Designing a minibinder against an Actinomycetes TorD family chaperone

The binder covers a mostly helical surface of the target, a molecular chaperone of the TorD family, where hydrophobic patches lie among acidic side chains and arginines. The 71-residue starting design meets this surface with its first helix, its third helix and its C-terminal loop. All structures and binding outcomes here come from computation, not measurement.

Target sequence: MLDLALLDMLAAGFTVLARFHQDPPDEVSLARFWELLDEWPLTGTPGAEEGLRRMREARTAGEDPAAIRSDHAWLYGTLATARVAPYESVHRGQEGLVFDEHTLQVRQAYRTLSLRAPQPNREPDDHIGLELDFIAQSCVRALEAQDQGSTSDAERYVRLGADFFRDHLGVWAPQMLTRVALEARTGFMSGLAHLSLGALESYARFAALTAPSERE

Starting binder: MEEEEEEEEEAIAAWLEMLILLFQEDEDEAEALLSSLREALSSSSSSSSSSSSSSSSFRRRAYRKIRSPLR

In silico complex, binder last:
Amino acid sequence: MLDLALLDMLAAGFTVLARFHQDPPDEVSLARFWELLDEWPLTGTPGAEEGLRRMREARTAGEDPAAIRSDHAWLYGTLATARVAPYESVHRGQEGLVFDEHTLQVRQAYRTLSLRAPQPNREPDDHIGLELDFIAQSCVRALEAQDQGSTSDAERYVRLGADFFRDHLGVWAPQMLTRVALEARTGFMSGLAHLSLGALESYARFAALTAPSERE
Amino acid sequence: MEEEEEEEEEAIAAWLEMLILLFQEDEDEAEALLSSLREALSSSSSSSSSSSSSSSSFRRRAYRKIRSPLR
């Protein structure tokens, strides 16, 4: 039995996190995020608790959108060097290069939902923001399938997301996000990392509750 | 129970409105989505659980119209 309320919260939370990992907020989106912060959908984990605390401190400090954008570029790199590379292949590959076997596996996983990366020849498919968005998309499609009366399709979409988490996102993202939290120069970016760790934990609990026992 | 569910739906809708306003490039489509979302929420808050299910369905379909990084 799928928890539709939790799926809804997962879809919203993962969509927001995915966008901010790909692009730092501008002045308008930051102001809106601050207004909505106390209504963050994914709570009840240590990462969410710490992330909200840091985000609230950043809000009170009035962190400058330009400083957040600079921190984002510092952390993830815009050209040659990143403090914390935002690609699965860099963290899992033997040579620390982009576009390795994990990139191809991720690309294939996206095809199971008829999705593809926006810039497949310029940016690796296995960017943290894209992988988070895949989870969000799997949740959205499961919700839509359930609304159309197809519980079997909904369960298939959930399984595709859960498999991706087990085989990809969950393998490398916790270590990567822990590094972001430590290296970040702004409360917004450290808060984003902690909220993302919390979201991964919420998703892991969701996937465990909806998966068959491994003893089968 | 219903009060907690309504508060969660309102929070999710507020985040979805933010996403529509900030990431939908077509202003006319964004306004149409926002209008439809607000209408669905209004209907949900004044109606039974079957109406709540209908507004949730529209909200979920609205996610697909937002410019997602994955296409």
């Amino acid at each position: 039995m799928l928890d539709l309320a939790l799926l809804d919260m997962l879809a919203a939370g993962f969509t927001v996190l995915a966008r901010f990992h790909q692009d730092p907020p501008d002045e308008v989106s930051l102001a809106r995020f601050w207004e909505l912060l106390d209504e963050w959908p994914l709570t009840g984990t240590p990462g969410a608790e710490e992330g909200l605390r840091r985000m609230r401190e950043a809000r009170t400090a009035g962190e400058d959108p330009a400083a957040i954008r600079s921190d984002h570029a510092w952390l993830y790199g815009t050209l040659a060097t990143a403090r914390v590379a935002p690609y699965e292949s860099v963290h899992r590959g033997q040579e620390g290069l982009v576009f390795d076997e994990h990139t191809l596996q991720v690309r294939q996983a996206y095809r199971t939902l008829s999705l593809r990366a926006p810039q497949p020849n310029r940016e690796p498919d296995d960017h943290i923001g894209l992988e988070l968005d895949f989870i969000a998309q799997s949740c959205v499609r499961a919700l839509e399938a359930q609304d159309q009366g197809s519980t079997s399709d909904a369960e298939r979409y959930v399984r595709l997301g859960a498999d991706f988490f087990r085989d990809h996102l969950g393998v490398w993202a916790p270590q990567m996000l822990t590094r972001v939290a430590l290296e970040a120069r702004t409360g917004f970016m450290s808060g984003l990392a902690h909220l993302s760790l919390g979201a991964l934990e919420s998703y892991a609990r969701f996937a465990a509750l909806t998966a068959p026992s491994e003893r089968e | 129970m219903e009060e907690e569910e309504e508060e969660e739906e309102e929070a999710i809708a507020a985040w979805l409105e933010m996403l529509i306003l900030l990431f939908q490039e077509d202003e006319d489509e964004a306004e149409a989505l926002l209008s439809s979302l607000r209408e669905a929420l209004s209907s949900s808050s004044s109606s039974s659980s079957s109406s709540s299910s209908s507004s949730s369905s529209f909200r979920r379909r609205a996610y697909r119209k937002i410019r997602s990084p994955l296409r």

Each trial makes one or more swaps in the binder and is compared with the parent, the best design up to that point.

Trial 1. Ile12→Thr is predicted to be tolerated. In the first helix, isoleucine rests against target Asp8 and Met9, while the smaller, polar threonine keeps only Asp8. The Met9 contact appears dispensable, and the parent stays.

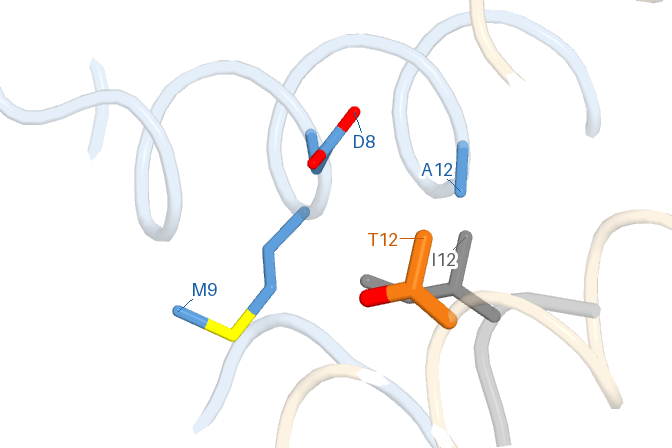
Ile12→Thr beside target Asp8, Met9 and Ala12, with the old side chain gray, the new one orange and target residues blue. Only one of the repeated predictions is pictured each time, with dashes for its possible hydrogen bonds; the text counts only contacts that most of the models share.

Trial 2. Ala11→Gly leaves predicted binding about the same. Removing this first-helix methyl group ends its contact with target Glu39, and binder Ser57 and Tyr63 lose hydrogen bonds elsewhere. The swap is not kept.

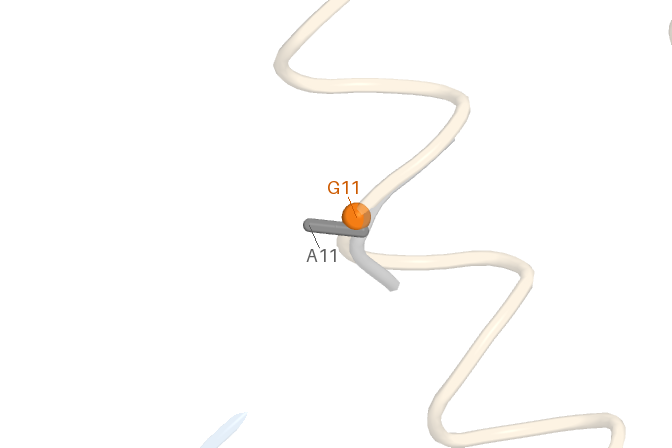
Ala11→Gly, with the old binder laid onto the new pose and no target residue close enough to draw.

Trial 3. Ala11→Gln is also computed to be neutral. Glutamine is longer than alanine but only grazes target Glu39, so this position seems to contribute little. Alanine remains.

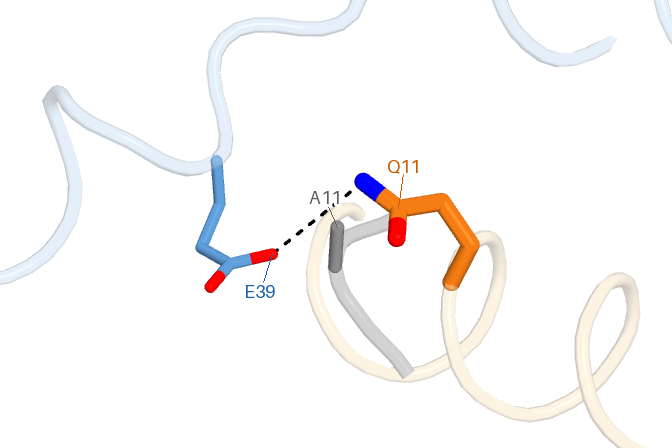
Ala11→Gln near target Glu39.

Trial 4. With Ile66→Tyr, the design is about as likely to bind, by the model. This C-terminal loop residue goes from brushing target Arg19 to lying against Thr15, while binder Ser57 loses its hydrogen bond to target Asp147. The ring fits without clear benefit and is not adopted.

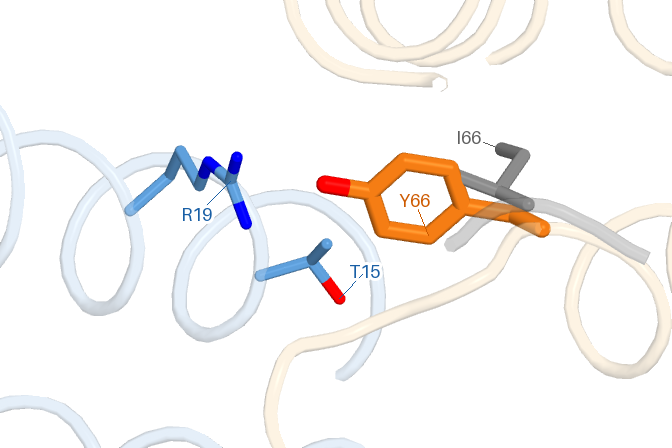
Ile66→Tyr near target Thr15 and Arg19.

Trial 5. Ala62→Val is predicted to be advantageous. Neither side chain at this third-helix position makes steady contact with the target. The first helix changes its packing, however: binder Ala14, Trp15 and Leu19 gain target Glu39, Met9 and Ala12 respectively, while Trp15 leaves Val16 and Phe33. The extra bulk may act indirectly, by altering how the binder's helices sit together. This design becomes the parent.

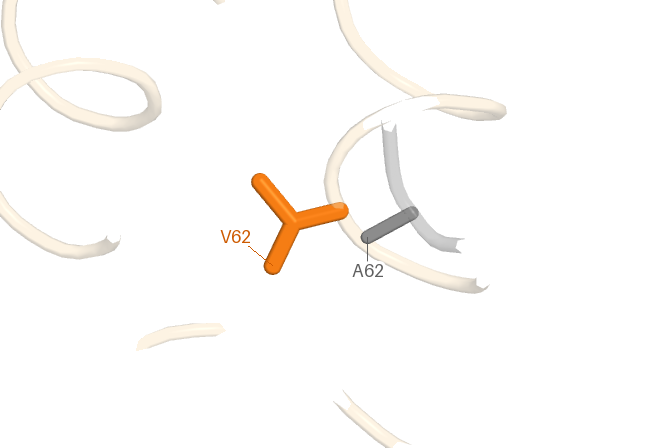
Ala62→Val, with no target residue close enough to draw.

Trial 6. Leu21→Trp + Arg67→Ser is computed to be unfavorable. In the parent, first-helix Leu21 lies against target Arg32, and the backbone of loop residue Arg67 hydrogen-bonds to target Arg19. The variant cannot be placed reliably on the target, so its contacts are unknown. Crowding by tryptophan is possible, but neither swap can be singled out, and both are dropped.

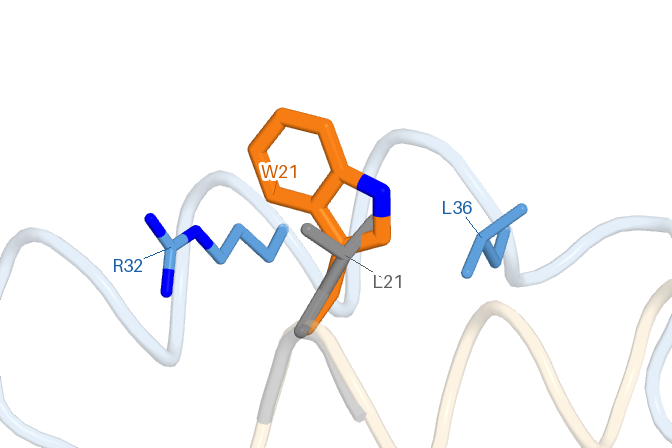
Leu21→Trp near target Arg32 and Leu36.

Trial 7. Trp15→His is predicted to bind much more tightly. Histidine keeps this first-helix position's packing against target Met9, Ala12 and Pro41, and trades a hydrogen bond to the Glu39 backbone for one to Asp8. Binder Met18, Leu21 and Phe23 gain target Pro41, Leu36 and Phe20 respectively, although Ala14 and Leu22 lose some contacts. The smaller polar ring probably suits the neighboring carboxylate and lets the helix settle better. This is the new parent.

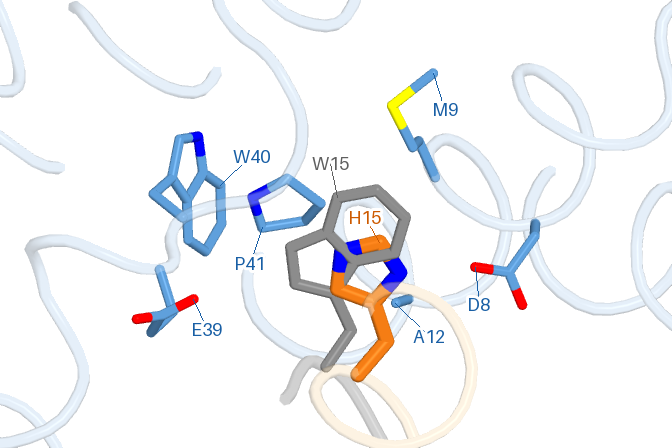
Trp15→His among target Asp8, Met9, Ala12, Glu39, Trp40 and Pro41.

Trial 8. Leu19→Ile makes little difference to predicted binding. Both isomers pack from the first helix against target Ala12 and Thr15, which suggests that either shape serves at this size. Leucine stays.

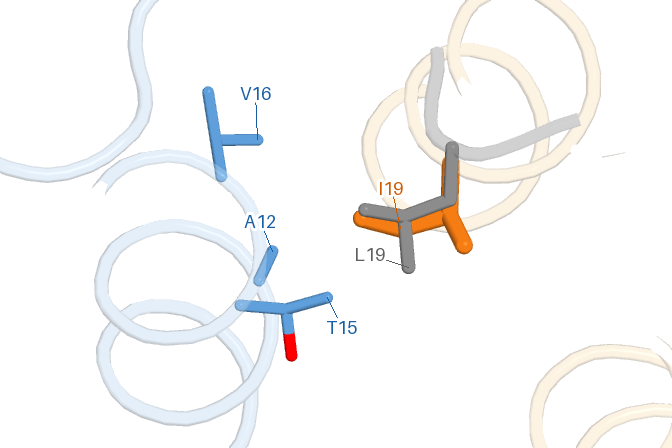
Leu19→Ile near target Ala12, Thr15 and Val16.

Trial 9. Ser56→Lys + Arg59→Phe is less likely to bind, by the model. In the third helix, serine's contact with target Asp147 becomes marginal with lysine. Arginine packs against target Leu143 and forms a salt bridge with Asp147, whereas phenylalanine finds no steady partner. An exposed aromatic ring may suit this acidic edge poorly, but the two effects are not separated. The parent stands.

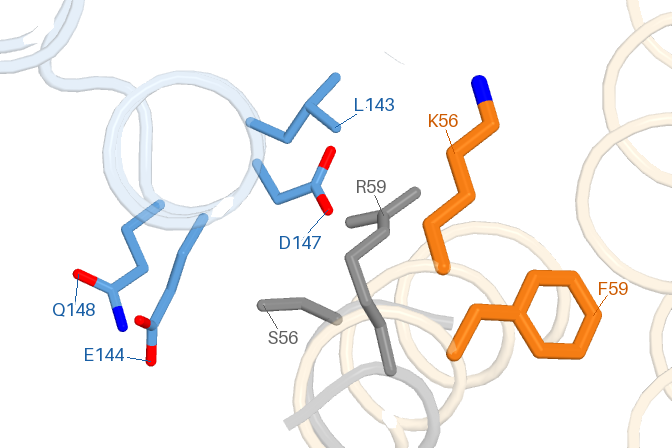
Ser56→Lys + Arg59→Phe near target Leu143, Glu144, Asp147 and Gln148.

Trial 10. For Ala14→Leu, the computed outcome is essentially unchanged. Leucine reaches from the first helix to rest on target Glu39, which alanine only skims. Nonpolar contact with a charged residue probably offers little, and the swap is set aside.

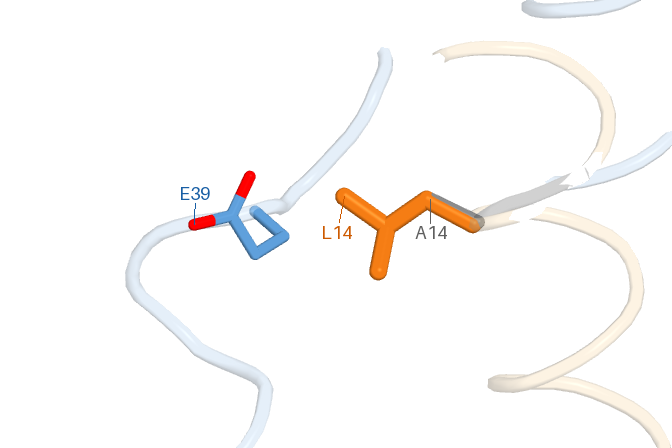
Ala14→Leu beside target Glu39.

Trial 11. Leu70→Met is predicted to be tolerated. Near the binder's C-terminus, leucine fills a largely hydrophobic pocket lined by target Tyr110, Leu115, Leu130, Asp133 and Phe134. Methionine keeps that packing and adds Arg116, with its backbone hydrogen bond moving from Asp133 to the Arg116 backbone. The pocket seems to accept either nonpolar chain, and leucine is retained.

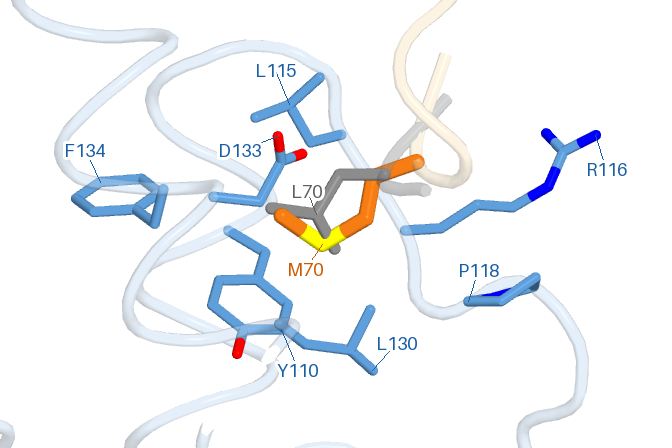
Leu70→Met among target Tyr110, Leu115, Arg116, Pro118, Leu130, Asp133 and Phe134.

Trial 12. Arg59→Ala is computed to be neutral, although alanine gives up both the packing on target Leu143 and the salt bridge with Asp147. Losing that bridge is therefore unlikely to explain trial 9 alone, which points toward the phenylalanine, the lysine or their combination. Arginine stays.

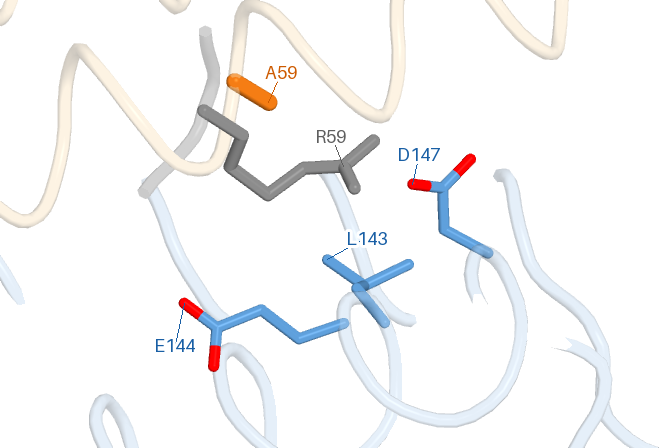
Arg59→Ala near target Leu143, Glu144 and Asp147.

Trial 13. Phe23→Gln is predicted to be highly damaging. The first-helix phenylalanine lies against target Val16, Arg19 and Phe20, and with glutamine the model finds no dependable binding arrangement. A polar amide probably cannot replace the ring on this largely nonpolar patch. The swap is discarded.

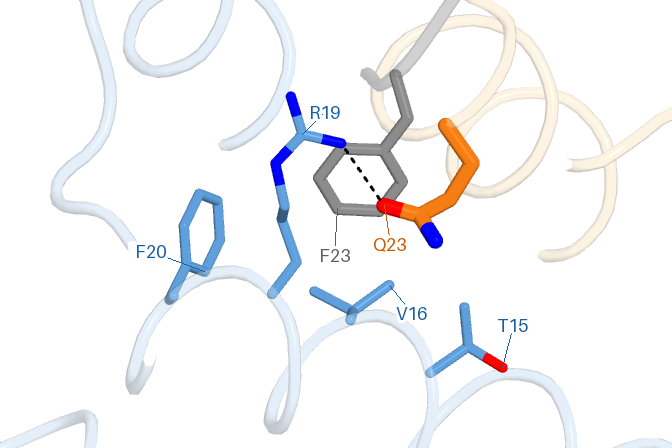
Phe23→Gln near target Thr15, Val16, Arg19 and Phe20.

Trial 14. Ala14→His is about as likely to bind as the parent, by the model. Like alanine, histidine makes only glancing contact with target Glu39. Together with trial 10, this suggests a permissive position, and alanine remains.

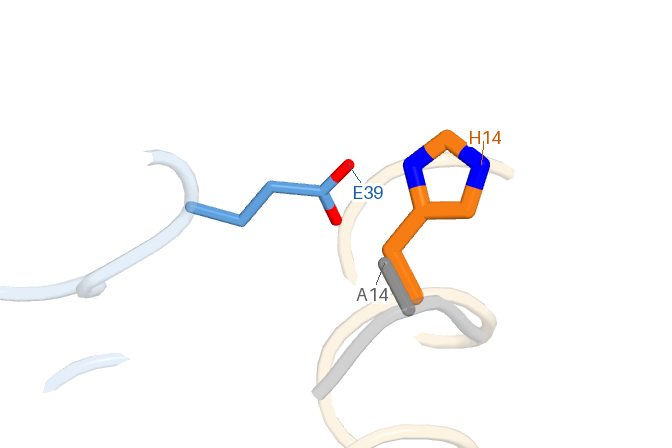
Ala14→His beside target Glu39.

Trial 15. Ile20→Thr + Ser56→Arg is computed to be favorable. Position 20, in the first helix, has no steady target contact before or after. Arginine rests against target Asp147 as serine did, without a salt bridge. Its charge may complement this acidic area, or threonine may help the binder itself, but the contacts do not settle the matter. Both swaps pass into the new parent.

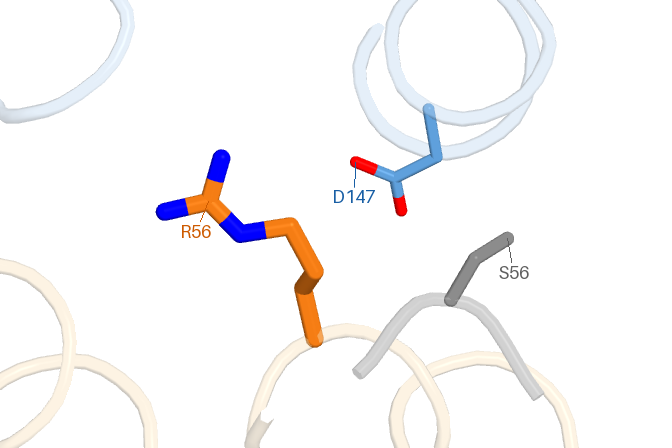
Ser56→Arg beside target Asp147, with the old binder laid onto the new pose.

Trial 16. Arg67→Gly + Pro69→Leu leaves predicted binding much as it was. Glycine preserves the loop's hydrogen bond to target Arg19, which needs only the binder's backbone. Leucine keeps proline's contacts with target Gln22 and Asp133, adds Ala18 and Arg19, and forms a backbone hydrogen bond to Asp133, while binder Ser68 loses its own bond to that residue. Greater loop flexibility may offset the added packing. Neither swap is kept.

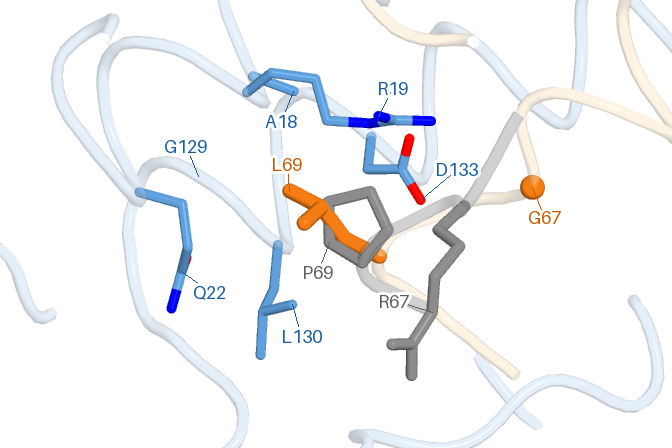
Arg67→Gly + Pro69→Leu near target Ala18, Arg19, Gln22, Gly129, Leu130 and Asp133.

Trial 17. Ile66→Ala is predicted to bind much more weakly. Both side chains only brush target Thr15 and Arg19, so direct contacts do not explain the drop. Since tyrosine is tolerated here in an earlier parent, bulk may be needed to support the binder's loop. Isoleucine stays.

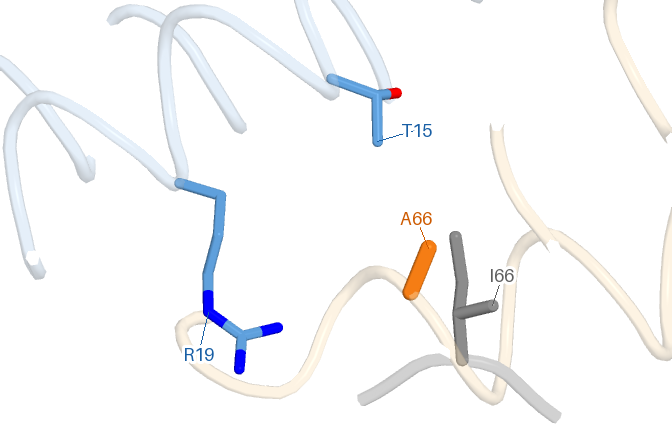
Ile66→Ala near target Thr15 and Arg19.

Trial 18. Leu19→Val + Ser57→Glu is far less likely to bind, by the model. Valine touches target Ala12 where leucine touches Thr15, and third-helix position 57 has no steady target contact in either form. Valine may be too short where isoleucine suffices, or glutamate may be repelled by the target's acidic edge. The causes cannot be separated, and both swaps are dropped.

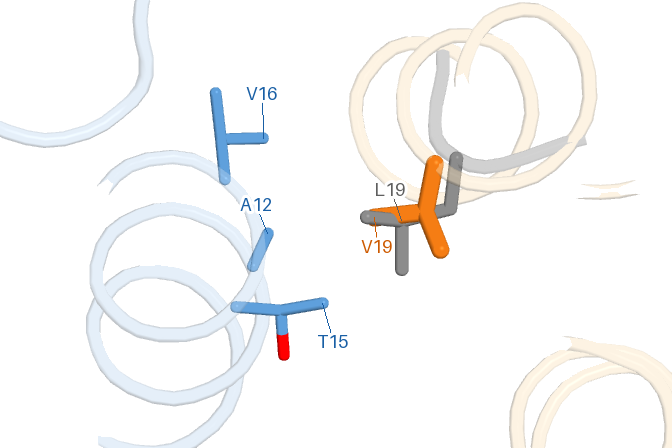
Leu19→Val near target Ala12, Thr15 and Val16.

The best design overall is that of trial 15, carrying Trp15→His + Ile20→Thr + Ser56→Arg + Ala62→Val. It is predicted to bind much more tightly than the start, and its interface is modelled with confidence.

Final binder: MEEEEEEEEEAIAAHLEMLTLLFQEDEDEAEALLSSLREALSSSSSSSSSSSSSSRSFRRRVYRKIRSPLR

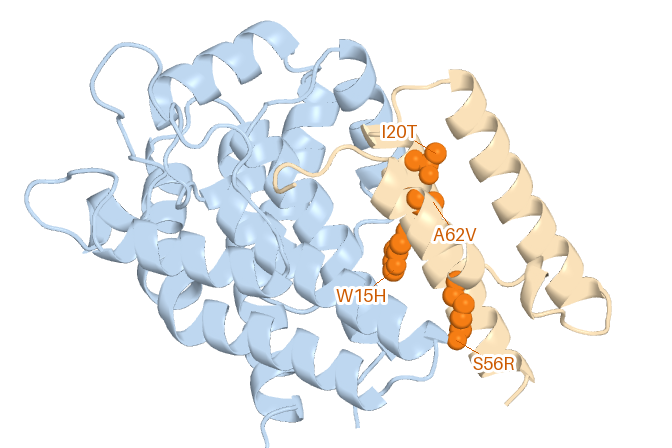
The final complex, with the target pale blue, the binder pale orange and side chains that differ from the start as orange spheres.

On the binder's first helix, the predictions favor histidine over tryptophan at position 15, hydrogen-bonded to target Asp8, and a large nonpolar ring at 23 against target Val16, Arg19 and Phe20. Leucine or isoleucine suits position 19, while 11, 12 and 14 accept the variations tried. Binder Met18, Leu22 and Tyr63 also pack extensively, though none is varied here.

On the third helix, the model prefers valine to alanine at 62. Binder arginines face target Asp8, Glu144 and Asp147, but Arg59 appears dispensable. The loop is best served by a bulky residue at 66 and by leucine or methionine at 70, in the pocket around target Tyr110 and Phe134, with backbone hydrogen bonds to target Arg19, Arg116 and Asp133.

The predictions argue most clearly against glutamine at binder position 23 and alanine at 66. They also disfavor Leu21→Trp + Arg67→Ser, Ser56→Lys + Arg59→Phe and Leu19→Val + Ser57→Glu, although those warnings apply only to the pairs.